# Fitting a nanobody to archaeal ribosomal protein S17P

How does a binder cover oily side chains when charged ones lie right beside them? That is the problem on this face of the archaeal 30S ribosomal protein S17P, where strands mix isoleucine and leucine with lysine, arginine and glutamate. Covering a nonpolar group is generally favorable, but burying a polar one without a partner has a cost.

Target sequence: MKNEKITPRGRILKGRLVKRDAFGSATVKVEHIHYIRKYERYETRTSKIRVHNPKEIDAKVGDIVKIHECKPISKTKHFIITEIIKK

Starting nanobody (VHH): EVQLQASGGGLVQAGGSLRLSCAASGRTYDIAAWAWFRQAPGKEREFVTAIRILDGSTSYTDSVKGRFTISRDNAKNTVYLEMNSLKPEDTAVYYCATIVNLLSDDYYDEKWYDYWGQGTQVTVSS

The predicted pose of the binder on its target:
Amino acid sequence: MKNEKITPRGRILKGRLVKRDAFGSATVKVEHIHYIRKYERYETRTSKIRVHNPKEIDAKVGDIVKIHECKPISKTKHFIITEIIKK
Amino acid sequence: EVQLQASGGGLVQAGGSLRLSCAASGRTYDIAAWAWFRQAPGKEREFVTAIRILDGSTSYTDSVKGRFTISRDNAKNTVYLEMNSLKPEDTAVYYCATIVNLLSDDYYDEKWYDYWGQGTQVTVSS
Repeated sequence: MKNEKITPRGRILKGRLVKRDAFGSATVKVEHIHYIRKYERYETRTSKIRVHNPKEIDAKVGDIVKIHECKPISKTKHFIITEIIKK
Repeated sequence: EVQLQASGGGLVQAGGSLRLSCAASGRTYDIAAWAWFRQAPGKEREFVTAIRILDGSTSYTDSVKGRFTISRDNAKNTVYLEMNSLKPEDTAVYYCATIVNLLSDDYYDEKWYDYWGQGTQVTVSS
């Protein structure tokens, strides 16, 4: 099977891989800094992002990964893992 | 998606001072930390200082503690590096860099930094 070329573009984010399947999909938990105007301070908020996990990278649950925005691969997958930062 | 522009470098005599600036544009609300790194001729790039957005805390490499100060102007999406008591050993290209979103406790490692400026030259003559 020939690997599909997916050209990263746009946003770069980092997060922890929390779910993966055998079909190259994964879910990455990403933390954001959010300013709370009422209390005049920052706090963290989290999002879960569906991503493509290329076979060449094959990131595992628990890995900290870098993800890049890309052309939508599917309705829910607009990001691809490009690097494992920490296992 | 984040662009960084470092400026303010120049030639200064030992004991002098300089103030570097790093302005960010693009998706700046994602920035969780800022850092300055430097690279002297023939050497690997090294960590100088960082500031975290969440709590405003700062870190400095030992060789610059007490002489360099990082600060942030949130309204302008800009950080500054005030360098005092400059030494010839401080001669380097200074790079600003940012970490988007996820905070790592290991701010010394350049692998965590997602966007980098082009750098600004600081030369300290003896």

The structures here are computer models, so every effect on binding is a prediction and not a measurement. Numbering runs sequentially along each chain, without an antibody scheme. Each mutant is compared with the parent sequence, meaning the best design up to that point. Mutations are always in the nanobody, whose binding loops are CDR1, CDR2 and CDR3.

## The CDR1 edge

What does Tyr29 to Arg do in CDR1?

Prediction: The mutation is harmless but brings no gain, and the parent sequence stays. Tyr29 only grazes target Arg11, and the arginine finds no lasting partner, so there seems little to lose here.

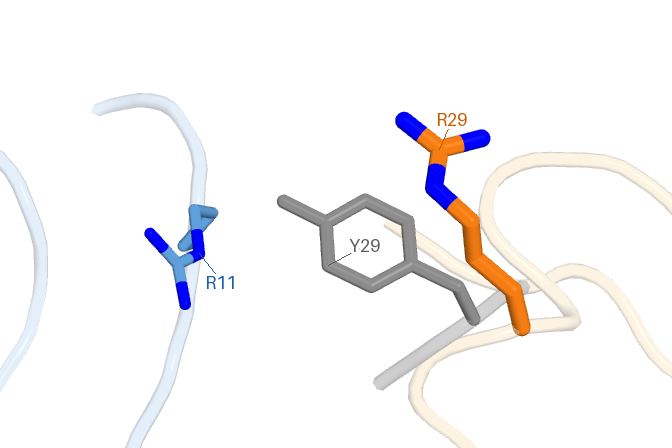
Tyr29 to Arg near target Arg11, with the old side chain in gray, the new one in orange and the target residue in blue. The close-ups each come from a single predicted structure, whose polar contacts are dashed; some don't hold up in repeat predictions, and the text doesn't count them.

How does Ala32 to Val fare in the same loop?

Prediction: It ranks about level and is not kept. Valine rests against target Ile33, which alanine scarcely reaches. However, nanobody Leu54 loses target Glu43 and Thr44, and nanobody Trp112 loses target Lys86, perhaps cancelling the benefit.

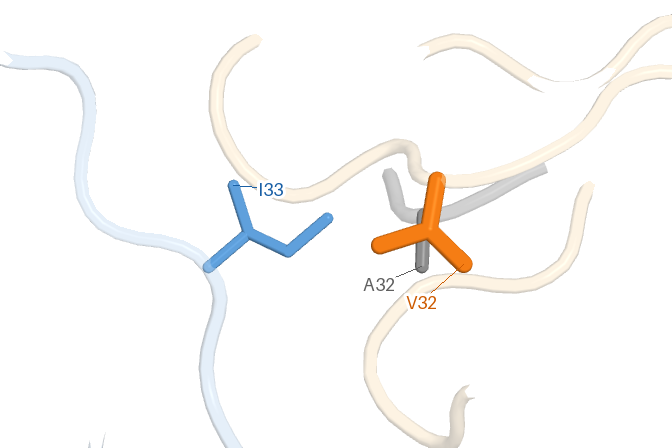
Ala32 to Val beside target Ile33.

## CDR3 and CDR2 along the target strands

What follows from Asn101 to Val in CDR3?

Prediction: The mutant ranks worse. Asn101 lies against target Leu13 and Lys14 and hydrogen-bonds to the backbone of target Lys14 and Glu31. Valine's side chain cannot form such bonds, a likely cause, though the mutant yields no reliable bound model to inspect.

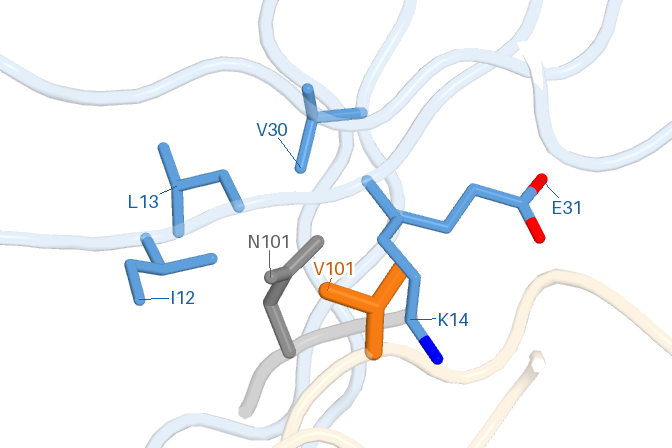
Asn101 to Val with target Ile12, Leu13, Lys14, Val30 and Glu31.

And from Leu54 to Gly in CDR2?

Prediction: Affinity is expected to fall. Leucine covers target Tyr42, Glu43 and Thr44, and glycine has no side chain to do so. The mutant's placement is too uncertain to assign new contacts.

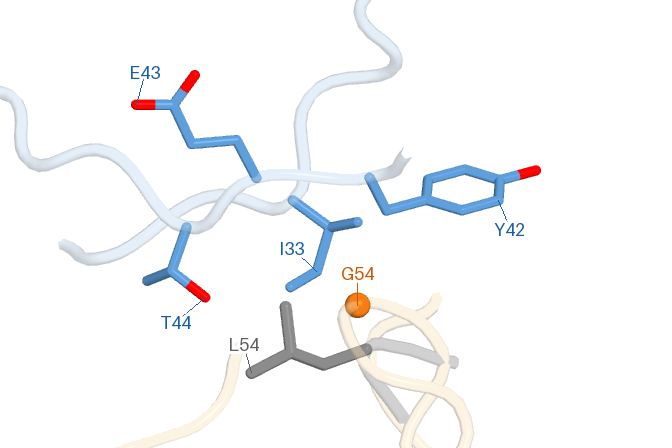
Leu54 to Gly with target Ile33, Tyr42, Glu43 and Thr44.

What is the effect of Trp112 to Leu in CDR3?

Prediction: Predicted affinity rises, and this mutant becomes the parent sequence. Leucine keeps the backbone hydrogen bond to target Lys14 and the packing on target Ile64 and Lys86, while giving up packing on target Lys14 and Ile85.

Nanobody Leu102 now reaches target Ile64, and nanobody Leu103 touches and hydrogen-bonds to target Glu31, although nanobody Asn101 loses its bond to the target Lys14 backbone. Removing the bulky ring may let the loop settle more comfortably.

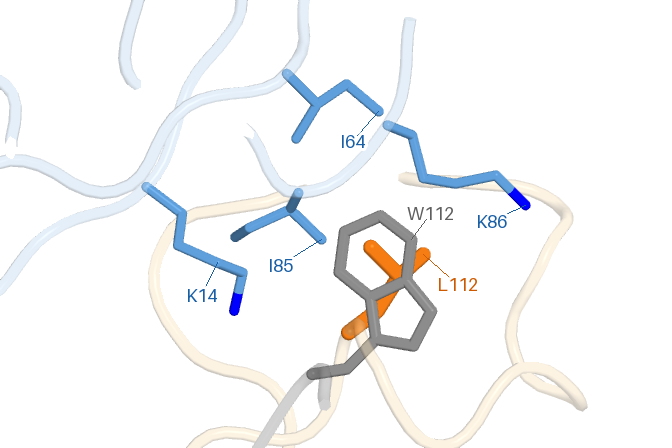
Trp112 to Leu with target Lys14, Ile64, Ile85 and Lys86.

Where does Ile99 to Gly, near the start of CDR3, rank?

Prediction: It ranks worse. Both residues merely brush target Lys14, so the explanation is probably indirect. Nanobody Asn101 regains its bond to the target Lys14 backbone but leaves target Val30. Nanobody Leu102 loses target Lys14 and Ile64, with nanobody Leu103 taking over the latter. Isoleucine may support the loop's shape.

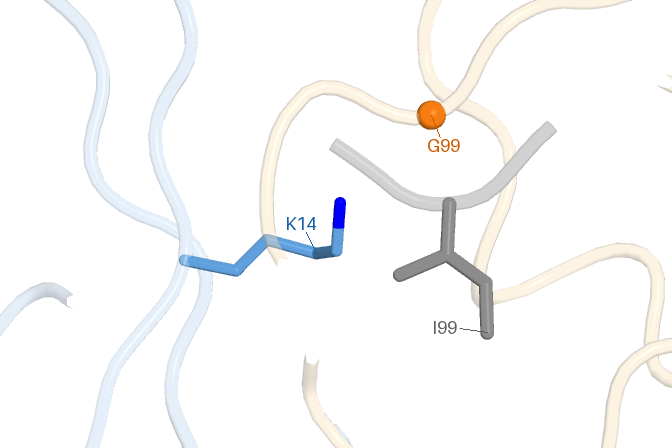
Ile99 to Gly near target Lys14.

What happens with Leu103 to Ala, further along CDR3?

Prediction: The mutation is predicted to be helpful and is carried forward. Leucine sits on target Glu31, Ile33 and Thr44, with a backbone hydrogen bond to that glutamate. Alanine lies elsewhere, against target Lys14 and Ile64, and its backbone bonds to target Arg16.

Nanobody Asn101 now bonds to target Lys14 through both backbone and side chain, and nanobody Ala32 meets target Ile33. Nanobody Leu102 and Leu112 shed some packing. The gain plausibly comes from this rearrangement as a whole.

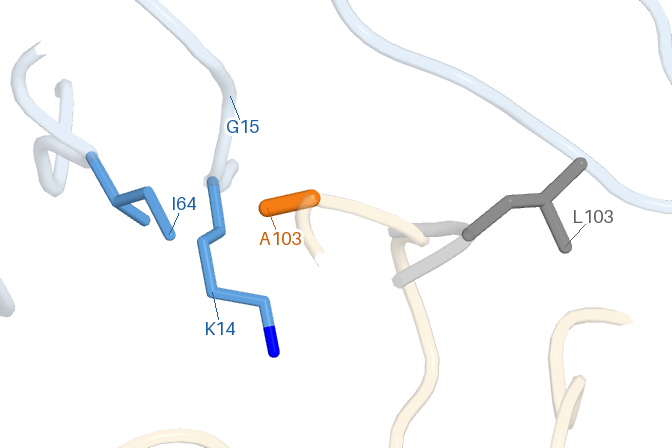
Leu103 to Ala with target Lys14, Gly15 and Ile64, the old binder overlaid on the new pose.

What about Ala103 to Asp at the same position?

Prediction: The rank is essentially unchanged, so alanine stays. Aspartate trades alanine's contacts for a backbone hydrogen bond to target Glu31. The neighbors swap partners too: nanobody Asn101 replaces nanobody Leu102 in backbone pairing with that glutamate. Both residues outperform leucine here, perhaps because they are smaller.

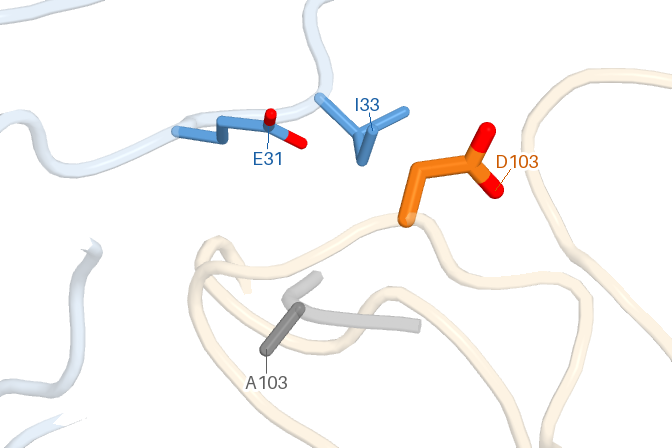
Ala103 to Asp with target Glu31 and Ile33, the old binder overlaid on the new pose.

## CDR2 and CDR1 around target Ile33

How does Ile53 to Pro affect CDR2?

Prediction: Modeled affinity falls. Proline still touches target Tyr42, as isoleucine does, but nanobody Leu54 loses target Ile33, and nanobody Ala103 and Leu112 both lose target Ile64. Proline's constrained backbone may disturb how the whole nanobody sits.

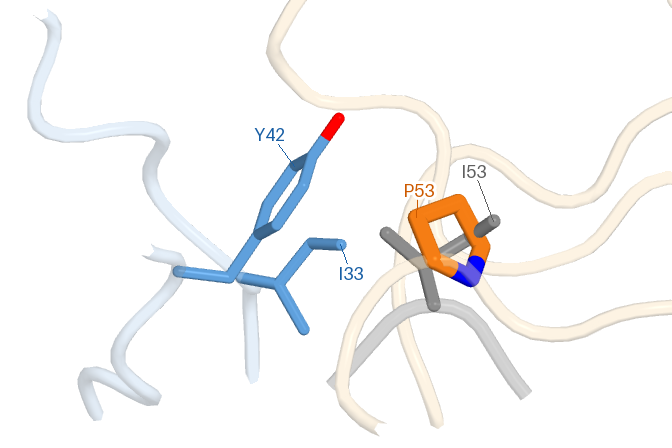
Ile53 to Pro with target Ile33 and Tyr42.

What comes of Ala32 to Tyr in CDR1?

Prediction: This mutation is predicted to be harmful. Either residue contacts target Ile33, but with tyrosine present, nanobody Leu102 no longer does. Since valine was tolerated in an earlier parent sequence, the limit may be the bulk of an aromatic ring.

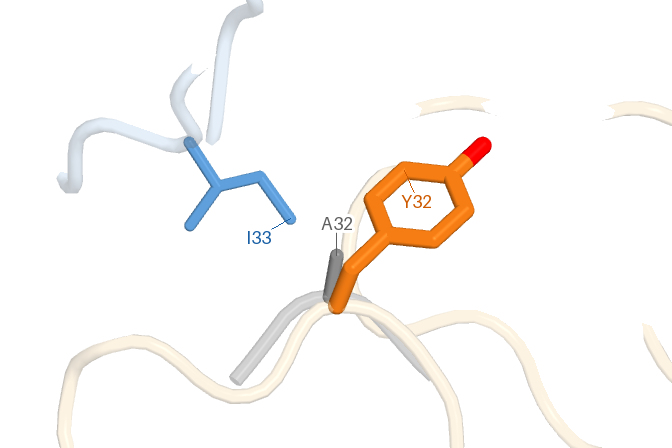
Ala32 to Tyr beside target Ile33.

How does the charge reversal Asp30 to Arg fare in CDR1?

Prediction: It ranks better and becomes the parent sequence. Aspartate has no stable target partner, and arginine only skims target Ile12, Leu13 and Ile33, forming no salt bridge. Nanobody Ile53 gains target Ile33 as nanobody Leu54 and Leu102 release it, and nanobody Ala103 leaves target Lys14. These contacts do not clearly explain the gain.

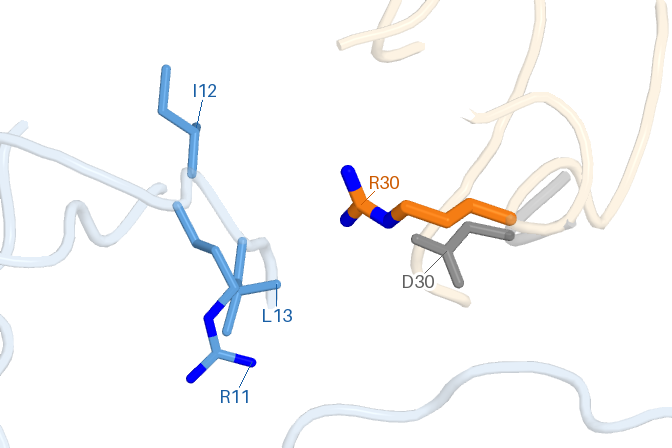
Asp30 to Arg with target Arg11, Ile12 and Leu13.

What does Ile53 to Leu do in CDR2?

Prediction: The swap is predicted to be harmless, with no advantage, and isoleucine remains. Both isomers lie against target Ile33 and Tyr42, suggesting that either branched shape suits this nonpolar patch.

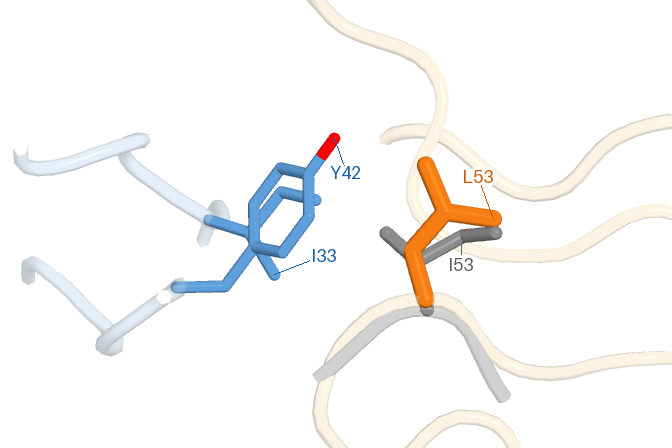
Ile53 to Leu with target Ile33 and Tyr42.

## CDR3 and the CDR2 tip

What is the result of Ile99 to Phe in CDR3?

Prediction: Predicted affinity falls sharply. Like isoleucine, phenylalanine hardly meets target Lys14. Nanobody Leu54 shifts from target Thr44 to Ile33, nanobody Leu102 picks up that threonine, and nanobody Ala103 returns to target Lys14. With glycine also unfavorable, position 99 may need a mid-sized side chain to support the loop.

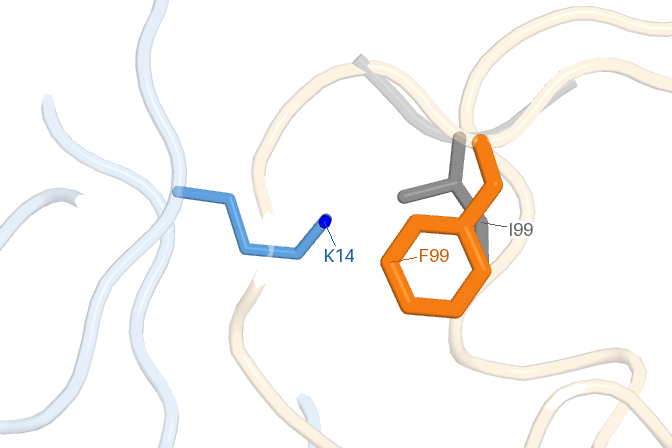
Ile99 to Phe near target Lys14.

How does Asp109 to Gly compare, later in CDR3?

Prediction: The mutant ranks worse. Aspartate forms a salt bridge with target Lys86, whereas glycine holds on to nothing. Nanobody Asn101 also loses its bond to the target Glu31 backbone. A new salt bridge from nanobody Lys111 to target Glu83 and extra packing by nanobody Ala103 apparently do not compensate.

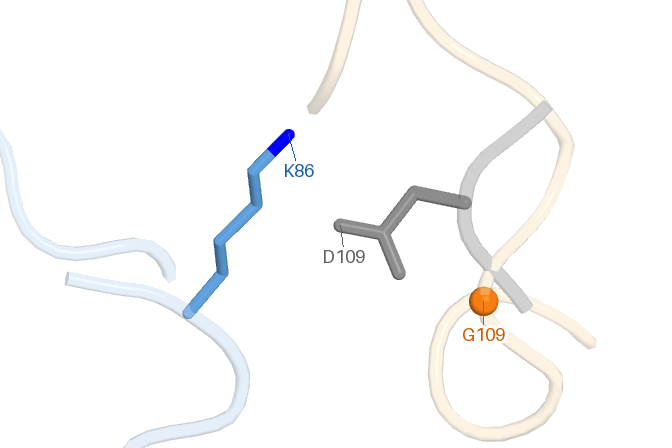
Asp109 to Gly near target Lys86.

What does the polar substitution Asn101 to Ser do?

Prediction: It ranks far worse. Asparagine nestles against target Leu13, Lys14 and Val30 and bonds to the backbone of target Lys14 and Glu31. Serine retains only packing on the lysine, and nanobody Leu54 loses target Thr44. Together with valine, this suggests a need for the amide's reach and its ability to both donate and accept hydrogen bonds.

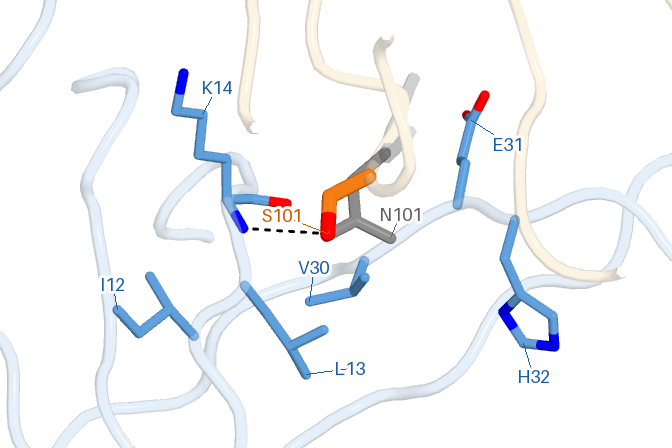
Asn101 to Ser with target Ile12, Leu13, Lys14, Val30, Glu31 and His32.

What follows from Leu54 to Phe in CDR2?

Prediction: The mutation is predicted to be harmful. Leucine spans target Tyr42, Glu43 and Thr44, but phenylalanine touches only the tyrosine. Glycine also ranked worse, so leucine's shape probably matters more than sheer size.

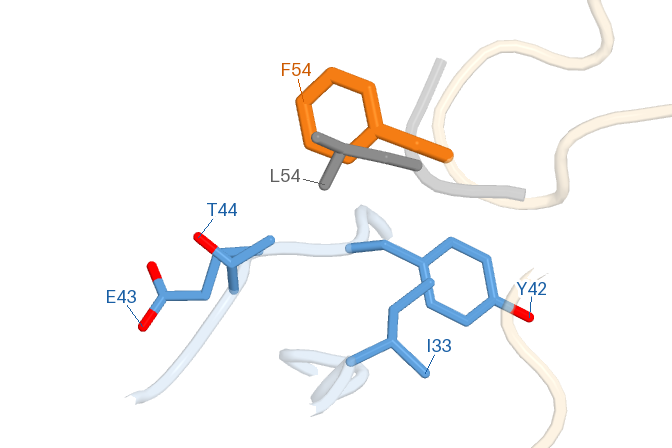
Leu54 to Phe with target Ile33, Tyr42, Glu43 and Thr44.

And from Ile53 to Met next door?

Prediction: Computed affinity falls steeply. Methionine keeps target Tyr42 but loses target Ile33, and nanobody Leu54 comes away from target Tyr42, Glu43 and Thr44. New contacts, including those of nanobody Tyr29 with target His34 and Tyr35, suggest a shifted pose. A flexible, unbranched chain may brace this patch less well than isoleucine or leucine.

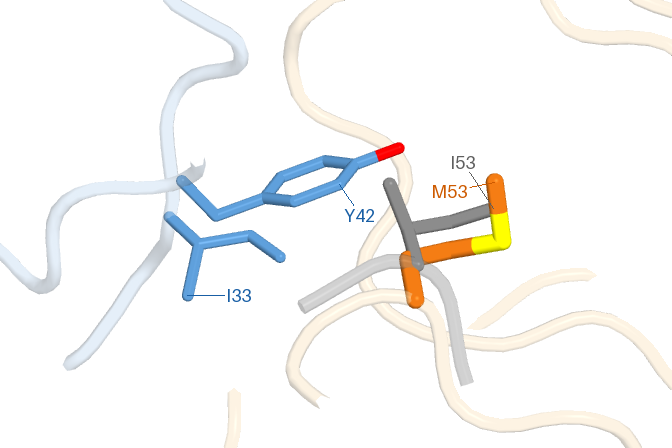
Ile53 to Met with target Ile33 and Tyr42.

## What this target wants

The best design combines Trp112 to Leu, Leu103 to Ala and Asp30 to Arg. It ranks far better than the starting nanobody, and its predicted interface is of moderate confidence.

Final sequence: EVQLQASGGGLVQAGGSLRLSCAASGRTYRIAAWAWFRQAPGKEREFVTAIRILDGSTSYTDSVKGRFTISRDNAKNTVYLEMNSLKPEDTAVYYCATIVNLASDDYYDEKLYDYWGQGTQVTVSS

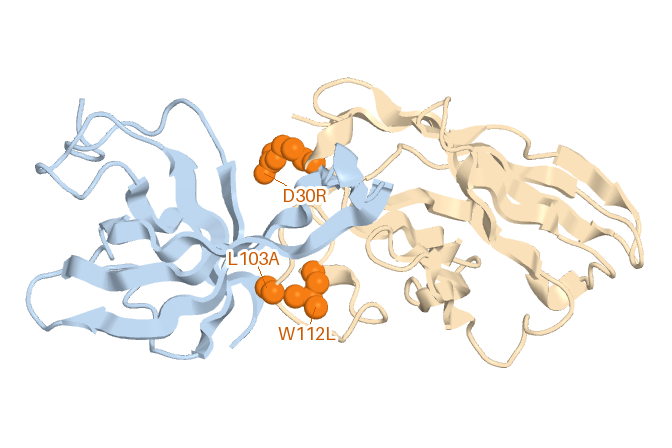
The final complex, with the target pale blue, the binder pale orange and side chains that differ from the start as orange spheres.

The predictions favor a polar anchor flanked by well-fitted nonpolar side chains. Nanobody Asn101 is that anchor, bonding to the backbone of target Lys14 and Glu31. In CDR2, they favor isoleucine or leucine at 53 against target Ile33 and Tyr42, and leucine at 54 across target Tyr42 to Thr44.

Near target Ile64, the models prefer leucine to tryptophan at nanobody position 112 and a small residue at 103. They also favor keeping nanobody Asp109 opposite target Lys86. Nanobody Asp106 pairs with the same lysine and nanobody Asp114 with target Lys14, though neither is tested by mutation. Ile99 and Arg30 in the nanobody are preferred despite little direct contact.

On these predictions, the nanobody should avoid large aromatic rings at 32, 54 and 99, glycine at 54, 99 and 109, proline or methionine at 53, and valine or serine at 101.